User: The target is an alpha/beta hydrolase family protein from Providencia.

Target sequence: MSKDSPLERANNYVAVLKQLKNDYQHIVLLGGSEGALVTNLIVAQENFITASVALNVGGQYFINDVLYSIENNTPKEEIANSKEGFEQFAEAVKQKQLNNDQFVSGHGSKWWYEMLTIDNLKLIQSVKTPHLVIQTMADTNVDAHGTDNMMKQVRNTHVSYRSYQDLDHYFKDKDGQLHTEQIVTDIQHWYQTVTK

Starting nanobody, numbered sequentially along the chain: QVQLQESGGGLVEAGGSLRLSCLGSGLIFRFFNMGWFRQAPGKEREFVASISRSGSSTNYADSVKGRFTISRDNAKNTVYLQMSSLKPEDTAVYYCAGFISRFVSVWGQGTQVTVSS

Modelled complex:
């Protein structure tokens, strides 16, 4: 059984969580990066989760996060070629041209198809339980400003959004100092507010 | 599971020539820049040569300029490294790679090149 699929990963967690919900009054999910997308997939389809937190998932479509990463992490003279190459690769994947035995960056065709076709805004808008989206704004792995713009479109009252202006993808400031204790404190305060 | 397959390595005398080949899938060759890297024992992997997706642009490490030529044949899904005027310091495992960016890539298993003095 392949585990290289965000949707299969989410479905496997749901199966485990359904076994656990009879033993626990409260279940809280927290996920970062790809794990944040998996968290969104779970809570978009299940409403027995008490609360959930998605950290640095990126914007509405994964392709825009990759193009942003190319722009910020690729030599200037190579950016246009790399973006065009990825755009054409992404279109080929959506047309099912990546075979099941082909792997790019260690990921197979199912992972690439799902990542490139999932609409994260649609997931966030369908959540029916308290959900906190966190985005660090110095993040160069995802399009943090695209996330800001996406969150302005969210009309779901279950969803809260918090951004951190000076932290990177891994919650470090410009001096390399890790700010995870403050992030955890802020999450705990939010949780107490939404579950009183 | 082999995405890129190198061939053409072997033992060659100093001053000699060798041509490496790397066969991949058509999907990789349609969208990926291709390159060669090498790793000598106890050393870090180093860049050797690259060629753009279309074949219109090539880059070489200073240590191989004028001696090595990279080319690609997209109809055959193959990239080549023609090595001439080989030196003992060219001895290494040579890796073929396809890449869109540093973080979107595929790698071959490598082929040994040994240059005797």
């Amino acid at each position: 059984m392949s585990k290289d699929s965000p949707l299969e990963r989410a479905n496997n967690y749901v199966a485990v969580l359904k076994q656990l919900k009879n033993d626990y009054q409260h279940i809280v999910l927290l996920g970062g990066s790809e794990g944040a997308l998996v968290t969104n997939l779970i809570v978009a389809q299940e409403n027995f989760i008490t609360a959930s937190v998605a950290l640095n998932v990126g914007g509405q479509y994964f392709i825009n996060d990759v193009l942003y990463s190319i722009e910020n992490n690729t030599p200037k003279e190579e950016i246009a070629n790399s973006k065009e190459g990825f755009e054409q690769f992404a279109e080929a994947v959506k047309q099912k041209q990546l075979n099941n035995d082909q792997f790019v960056s260690g990921h197979g065709s199912k992972w690439w198809y799902e990542m490139l076709t999932i609409d994260n805004l649609k997931l966030i808008q369908s959540v029916k339980t308290p959900h906190l989206v966190i985005q660090t704004m110095a993040d160069t792995n995802v399009d943090a400003h695209g996330t800001d713009n996406m969150m302005k479109q969210v009309r779901n009252t279950h969803v809260s959004y918090r951004s951190y202006q000076d932290l990177d993808h891994y919650f470090k400031d410009k001096d390399g100092q890790l700010h995870t204790e403050q992030i955890v404190t802020d999450i705990q305060h939010w949780y107490q507010t939404v579950t009183k | 599971q082999v995405q890129l397959q190198e061939s053409g390595g072997g033992l060659v005398e100093a001053g000699g020539s060798l041509r490496l080949s790397c066969l991949g899938s058509g999907l990789i060759f349609r969208f990926f820049n291709m390159g060669w890297f090498r790793q000598a024992p106890g050393k870090e992997r180093e860049f050797v040569a690259s060629i753009s997706r279309s074949g219109s642009s090539t880059n070489y490490a200073d240590s191989v300029k004028g001696r090595f030529t990279i080319s690609r044949d997209n109809a055959k899904n193959t990239v080549y490294l023609q090595m001439s005027s080989l030196k003992p310091e060219d001895t290494a495992v040579y890796y073929c790679a396809g890449f869109i960016s540093r973080f979107v890539s595929v790698w071959g298993q490598g082929t040994q090149v040994t240059v005797s003095s």

Advisor: All structures and binding changes here come from computational prediction, not from measurement.

User: What does I100H+R102H do to the nanobody?

Advisor: The predicted effect is negative. In CDR3, I100 packs against target S82 and F86, while R102 only grazes target N73. The mutant has no reliably modelled pose, so the contacts cannot say which histidine is responsible. The starting design stays.

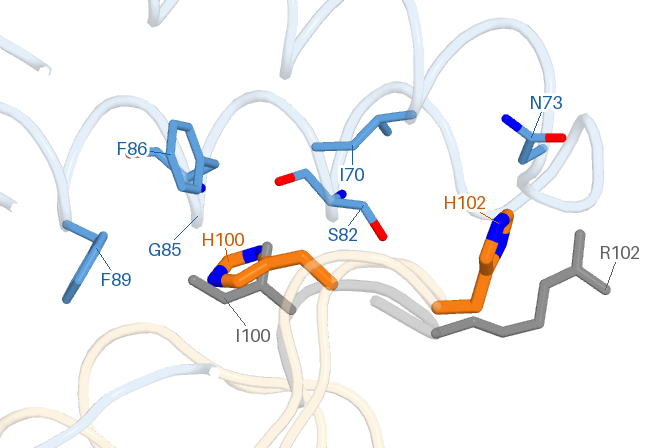
I100H+R102H near target N73, S82 and F86, with old side chains gray, new ones orange and target residues blue. These views use one predicted model apiece and draw its polar contacts as dashes; the text goes by what most predictions agree on, which may be fewer bonds.

User: What about F31Y+I100F?

Advisor: This mutant comes out ahead in the prediction and becomes the best design so far. In CDR1, Y31 keeps the phenylalanine's contacts with target Q88, F89 and A92. F100 trades isoleucine's S82 contacts for a wider, mostly hydrophobic patch of target I70, G85, F86 and F89. That plausibly suits a larger ring, though neither mutation is tested alone.

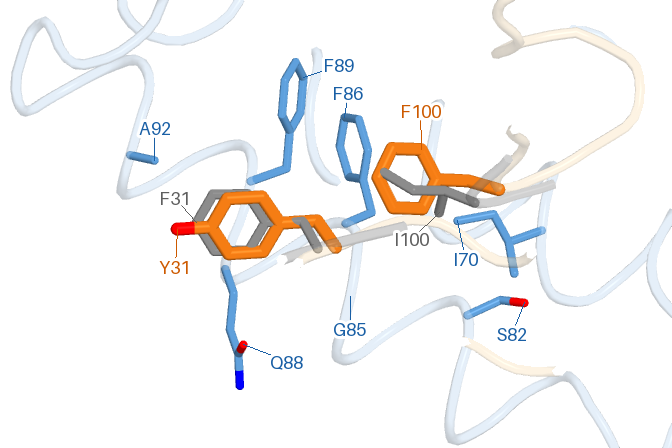
F31Y+I100F beside target I70, F86, Q88, F89 and A92.

User: And S52T+F99Y on top of that?

Advisor: It is a predicted gain, and both mutations carry forward. In CDR2, T52 packs against target N81, which serine hardly reaches. In CDR3, F99 has no stable contact, whereas Y99 rests against target E78 and hydrogen-bonds to it, presumably through its added hydroxyl.

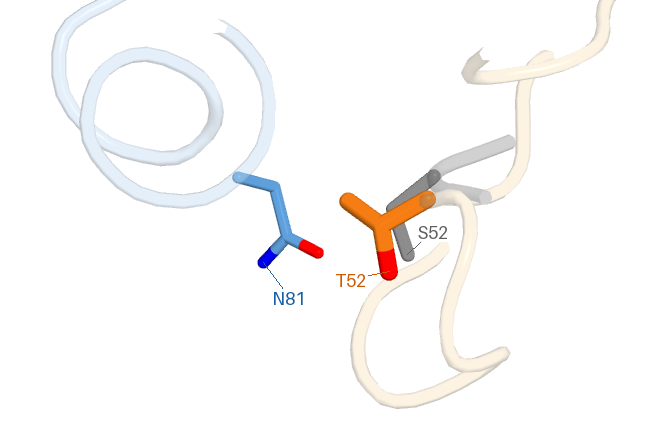
S52T beside target N81.

User: How does S56T fare?

Advisor: The prediction is essentially unchanged. Serine and threonine both just brush target N81 from CDR2, so the extra methyl seems to add little. S56 stays.

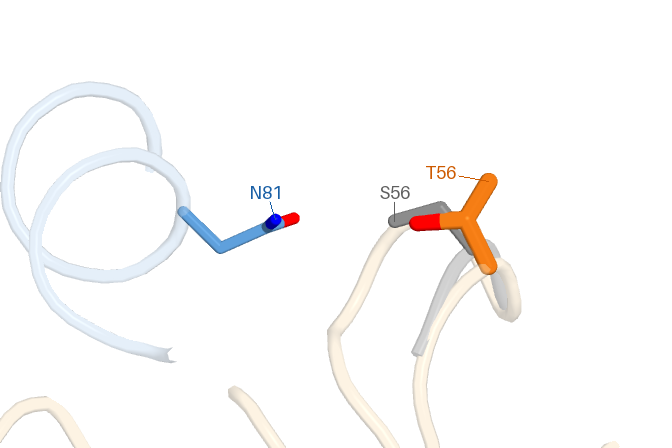
S56T beside target N81.

User: What happens with T52S+F100I?

Advisor: There is a large predicted loss, so neither reversion is kept. S52 loses its hold on target N81, and I100 still meets target F86 and F89 but no longer G85. The hydrogen bonds from binder S50 and Y99 to target E78 also disappear, suggesting that the smaller side chains disturb their neighbours.

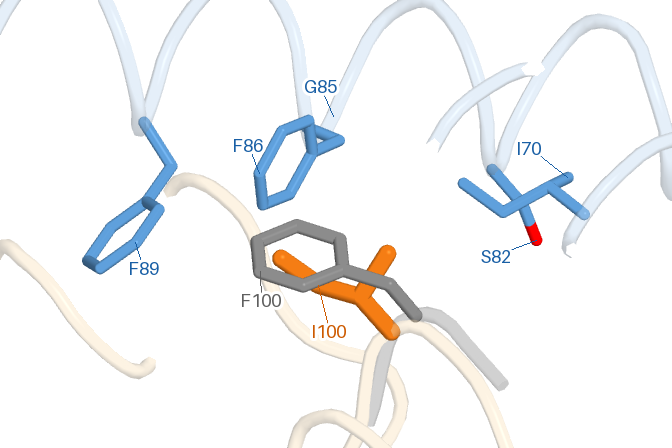
F100I among target S82, G85, F86 and F89.

User: What does S105H do?

Advisor: It comes out level in the prediction and is not adopted. This CDR3 position hydrogen-bonds to the target's own S105 through its backbone, which histidine does just as serine does.

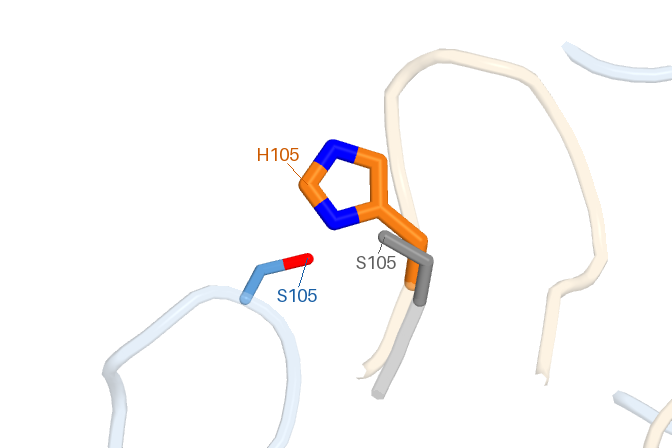
Binder S105H opposite target S105.

User: How about F32V+R53Y?

Advisor: This mutant is expected to be a much weaker binder and is dropped. In CDR1, F32 packs against target V104, while the shorter valine finds no lasting contact. In CDR2, Y53 replaces arginine's salt bridge to target E84 with hydrogen bonds to E84 and Q88. Lost packing at 32 is a plausible cause, but the two effects are not separated.

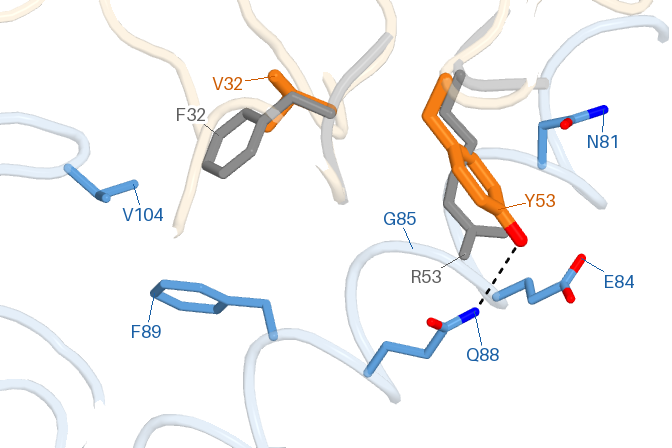
F32V+R53Y near target E84, Q88 and V104.

User: And Y99M?

Advisor: It comes out behind in the prediction, so Y99 stays. Methionine gives up both the packing and the hydrogen bond with target E78 and only skims target S82. This carboxylate appears to favor a hydroxyl held out on a ring.

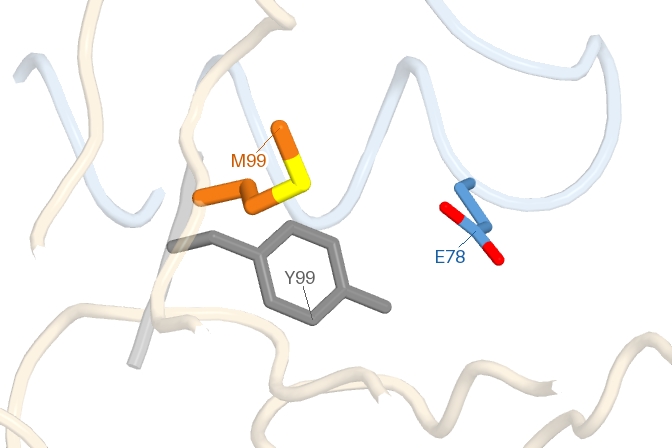
Y99M beside target E78.

User: What is the effect of S50Q?

Advisor: The predicted effect is negative, and S50 stays. Both residues hydrogen-bond to target E78 from CDR2, but with glutamine, binder Y99 loses E78 and T52 loses target N81. The longer side chain may displace these useful contacts.

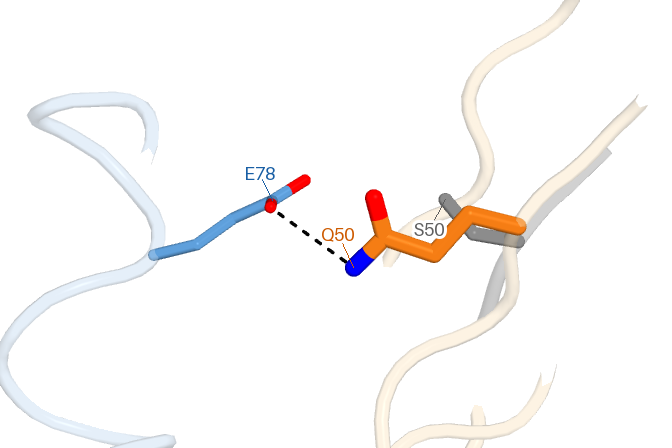
S50Q beside target E78.

User: What about F100M?

Advisor: The prediction shows no real change, and F100 stays. Methionine keeps the backbone hydrogen bond to target S82 and the packing against G85, F86 and F89. Hydrophobic reach, more than aromaticity, may be what this patch needs.

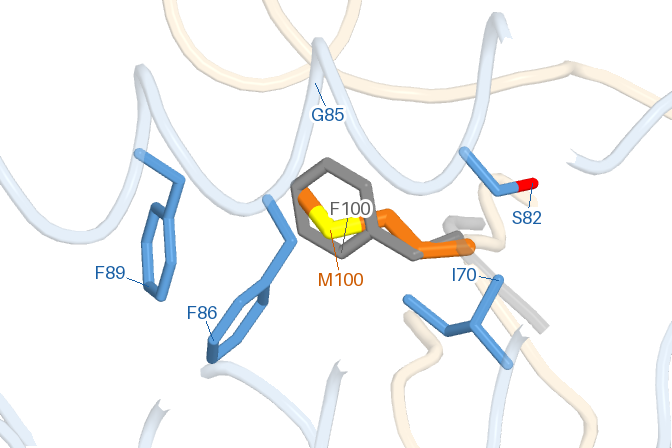
F100M among target S82, G85, F86 and F89.

User: And S105L?

Advisor: The predicted effect is neutral, so serine stays. Leucine preserves the same backbone hydrogen bonds to target S105, and its hydrophobic side chain finds no new partner.

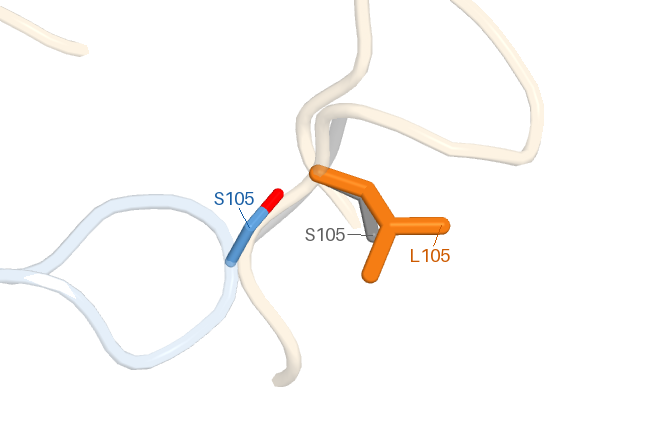
Binder S105L opposite target S105.

User: How does Y99N+R102N do?

Advisor: It falls far behind in the prediction and is set aside. N99 is polar but apparently too short to reach target E78, and binder S50 loses its bond to E78 too. Position 102 only grazes target N73 either way. Given Y99M, losing tyrosine probably contributes, though R102N may add to the damage.

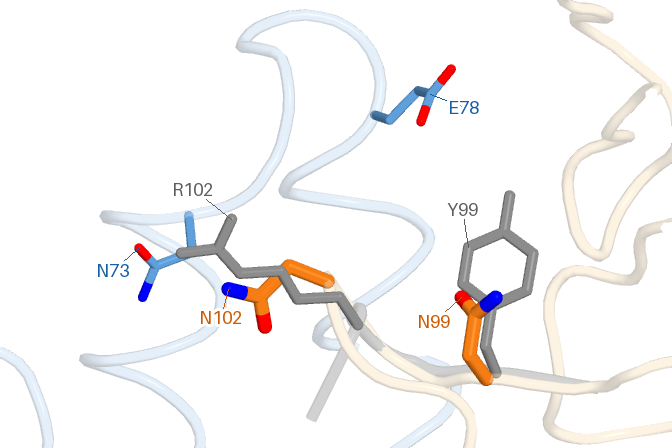
Y99N+R102N near target N73 and E78.

User: What does V104I do in the nanobody?

Advisor: The mutant is expected to be a stronger binder and becomes the best design so far. Valine at this CDR3 position packs against target W112, while isoleucine also reaches target V66 and F86. One extra carbon seems to fill this hydrophobic pocket better.

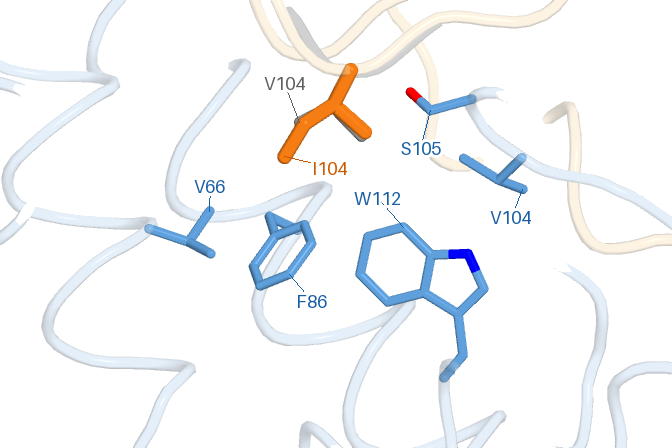
Binder V104I among target V66, F86 and W112.

User: What about N33R+F100M?

Advisor: The result is a large predicted loss, and neither is kept. In CDR1, R33 retains asparagine's hydrogen bond to target S82 and adds a salt bridge to E78, but binder R53 and S54 lose contacts with target N81. M100 keeps phenylalanine's contacts and was neutral earlier, so the likelier cause is the bulky arginine unsettling its surroundings.

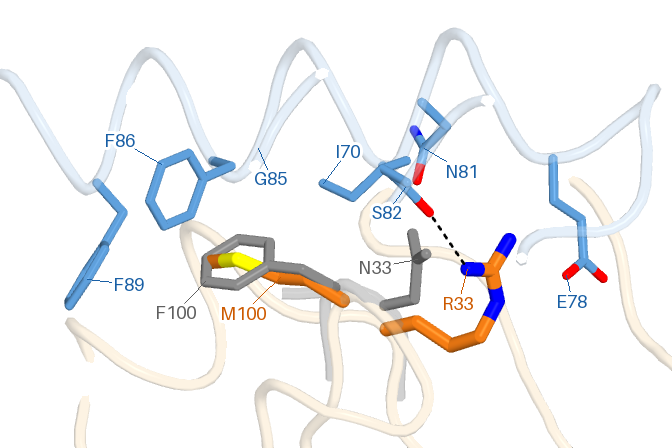
N33R+F100M near target E78, N81, S82 and F86.

User: And T52V+Y99D?

Advisor: This one comes out behind in the prediction and is not retained. V52 still packs against target N81 but loses threonine's contact with E78. D99 also loses E78, which its negative charge would be expected to repel. Either mutation could contribute.

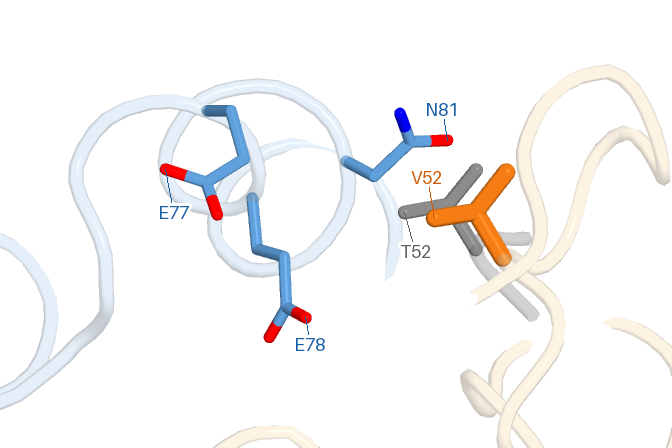
T52V beside target E78 and N81.

User: How does R53L+S105N fare?

Advisor: There is no clear predicted gain or loss, so the best design so far stands. L53 keeps only the packing against target N81, giving up G85, the E84 salt bridge and the Q88 hydrogen bond. N105 keeps its backbone bonds to target S105. Arginine's polar contacts therefore look dispensable, unless N105 compensates.

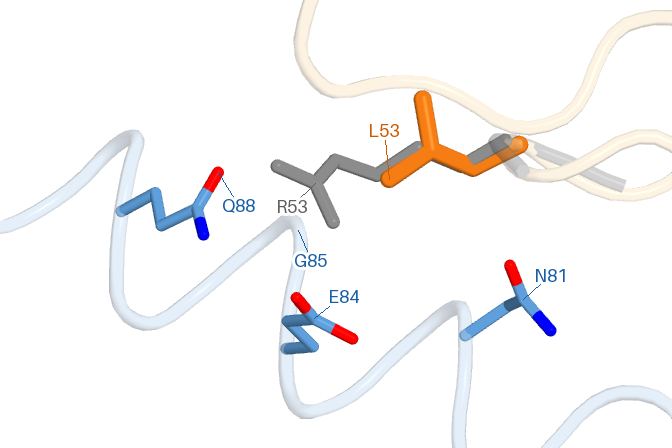
R53L near target N81, E84, G85 and Q88.

User: What happens with I28T+R53G?

Advisor: The predicted effect is strongly negative, and both are dropped. In CDR1, position 28 only brushes target F89, L98 and Q102 with either residue. G53 sheds nearly all of arginine's contacts, and binder S54 loses its hydrogen bonds to target N81. Compared with leucine, glycine may leave the loop too loose, though I28T could share the blame.

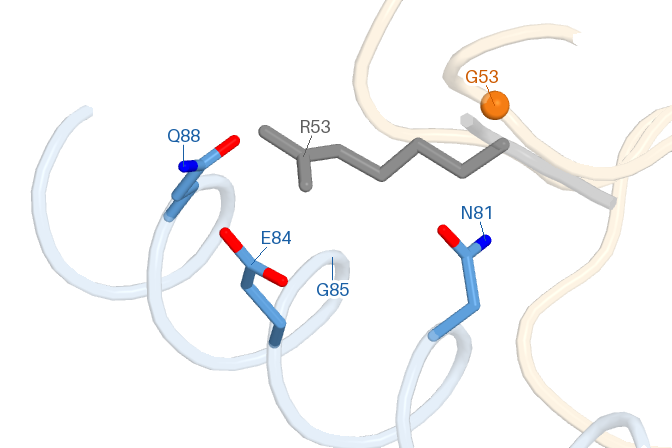
R53G near target N81, E84, G85 and Q88.

User: What about F103D+S105R in the nanobody?

Advisor: The prediction is about even, so neither is adopted. In CDR3, D103 loses phenylalanine's packing against target N73, but both new residues keep their backbone hydrogen bonds to target S105. The main chain seems to matter most here.

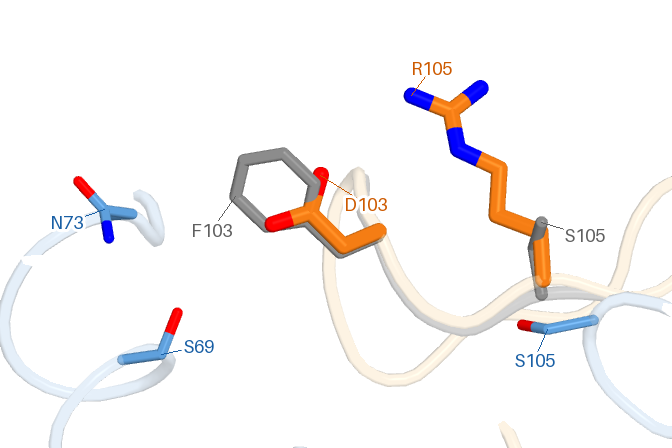
Binder F103D+S105R near target S69, N73 and S105.

User: Which design is best overall?

Advisor: The one carrying F31Y+S52T+F99Y+I100F+V104I, which comes out far ahead of the start in the prediction and has a confidently modelled interface.

Its sequence is: QVQLQESGGGLVEAGGSLRLSCLGSGLIFRYFNMGWFRQAPGKEREFVASITRSGSSTNYADSVKGRFTISRDNAKNTVYLQMSSLKPEDTAVYYCAGYFSRFISVWGQGTQVTVSS

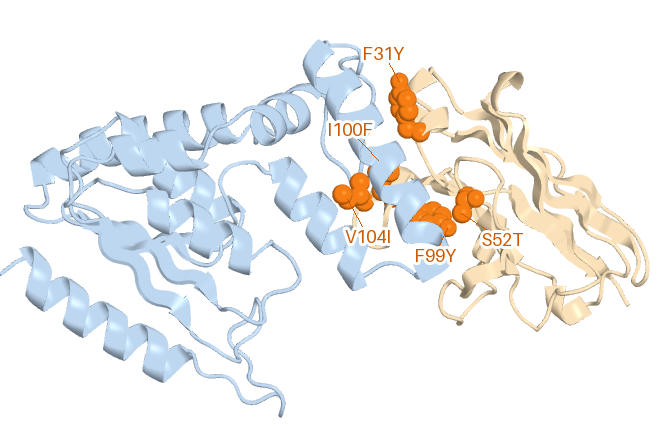
The whole final complex, with the target pale blue, the binder pale orange and side chains that differ from the start as orange spheres.

User: What does this target want from a binder?

Advisor: The predictions favor hydrophobic side chains on its helical face: phenylalanine or methionine at binder 100 against target G85, F86 and F89, and isoleucine at 104 against V66, F86 and W112. The aromatics at binder 31 and 32 extend that packing to target A92 and V104.

Around target E78, N81 and S82, they favor tyrosine at binder 99, supported by compact polar residues: N33, S50 and T52. Binder 53 appears to need a side chain that packs against target N81, though not necessarily a charged one. Binder 103 and 105 bond to target S105 through the backbone and tolerate the substitutions tried.

The predictions argue against replacing Y99 or lengthening 33 or 50, even when a salt bridge results. More tentatively, since these changes come only in pairs, they disfavor shrinking 32, glycine at 53 and histidines at 100 and 102.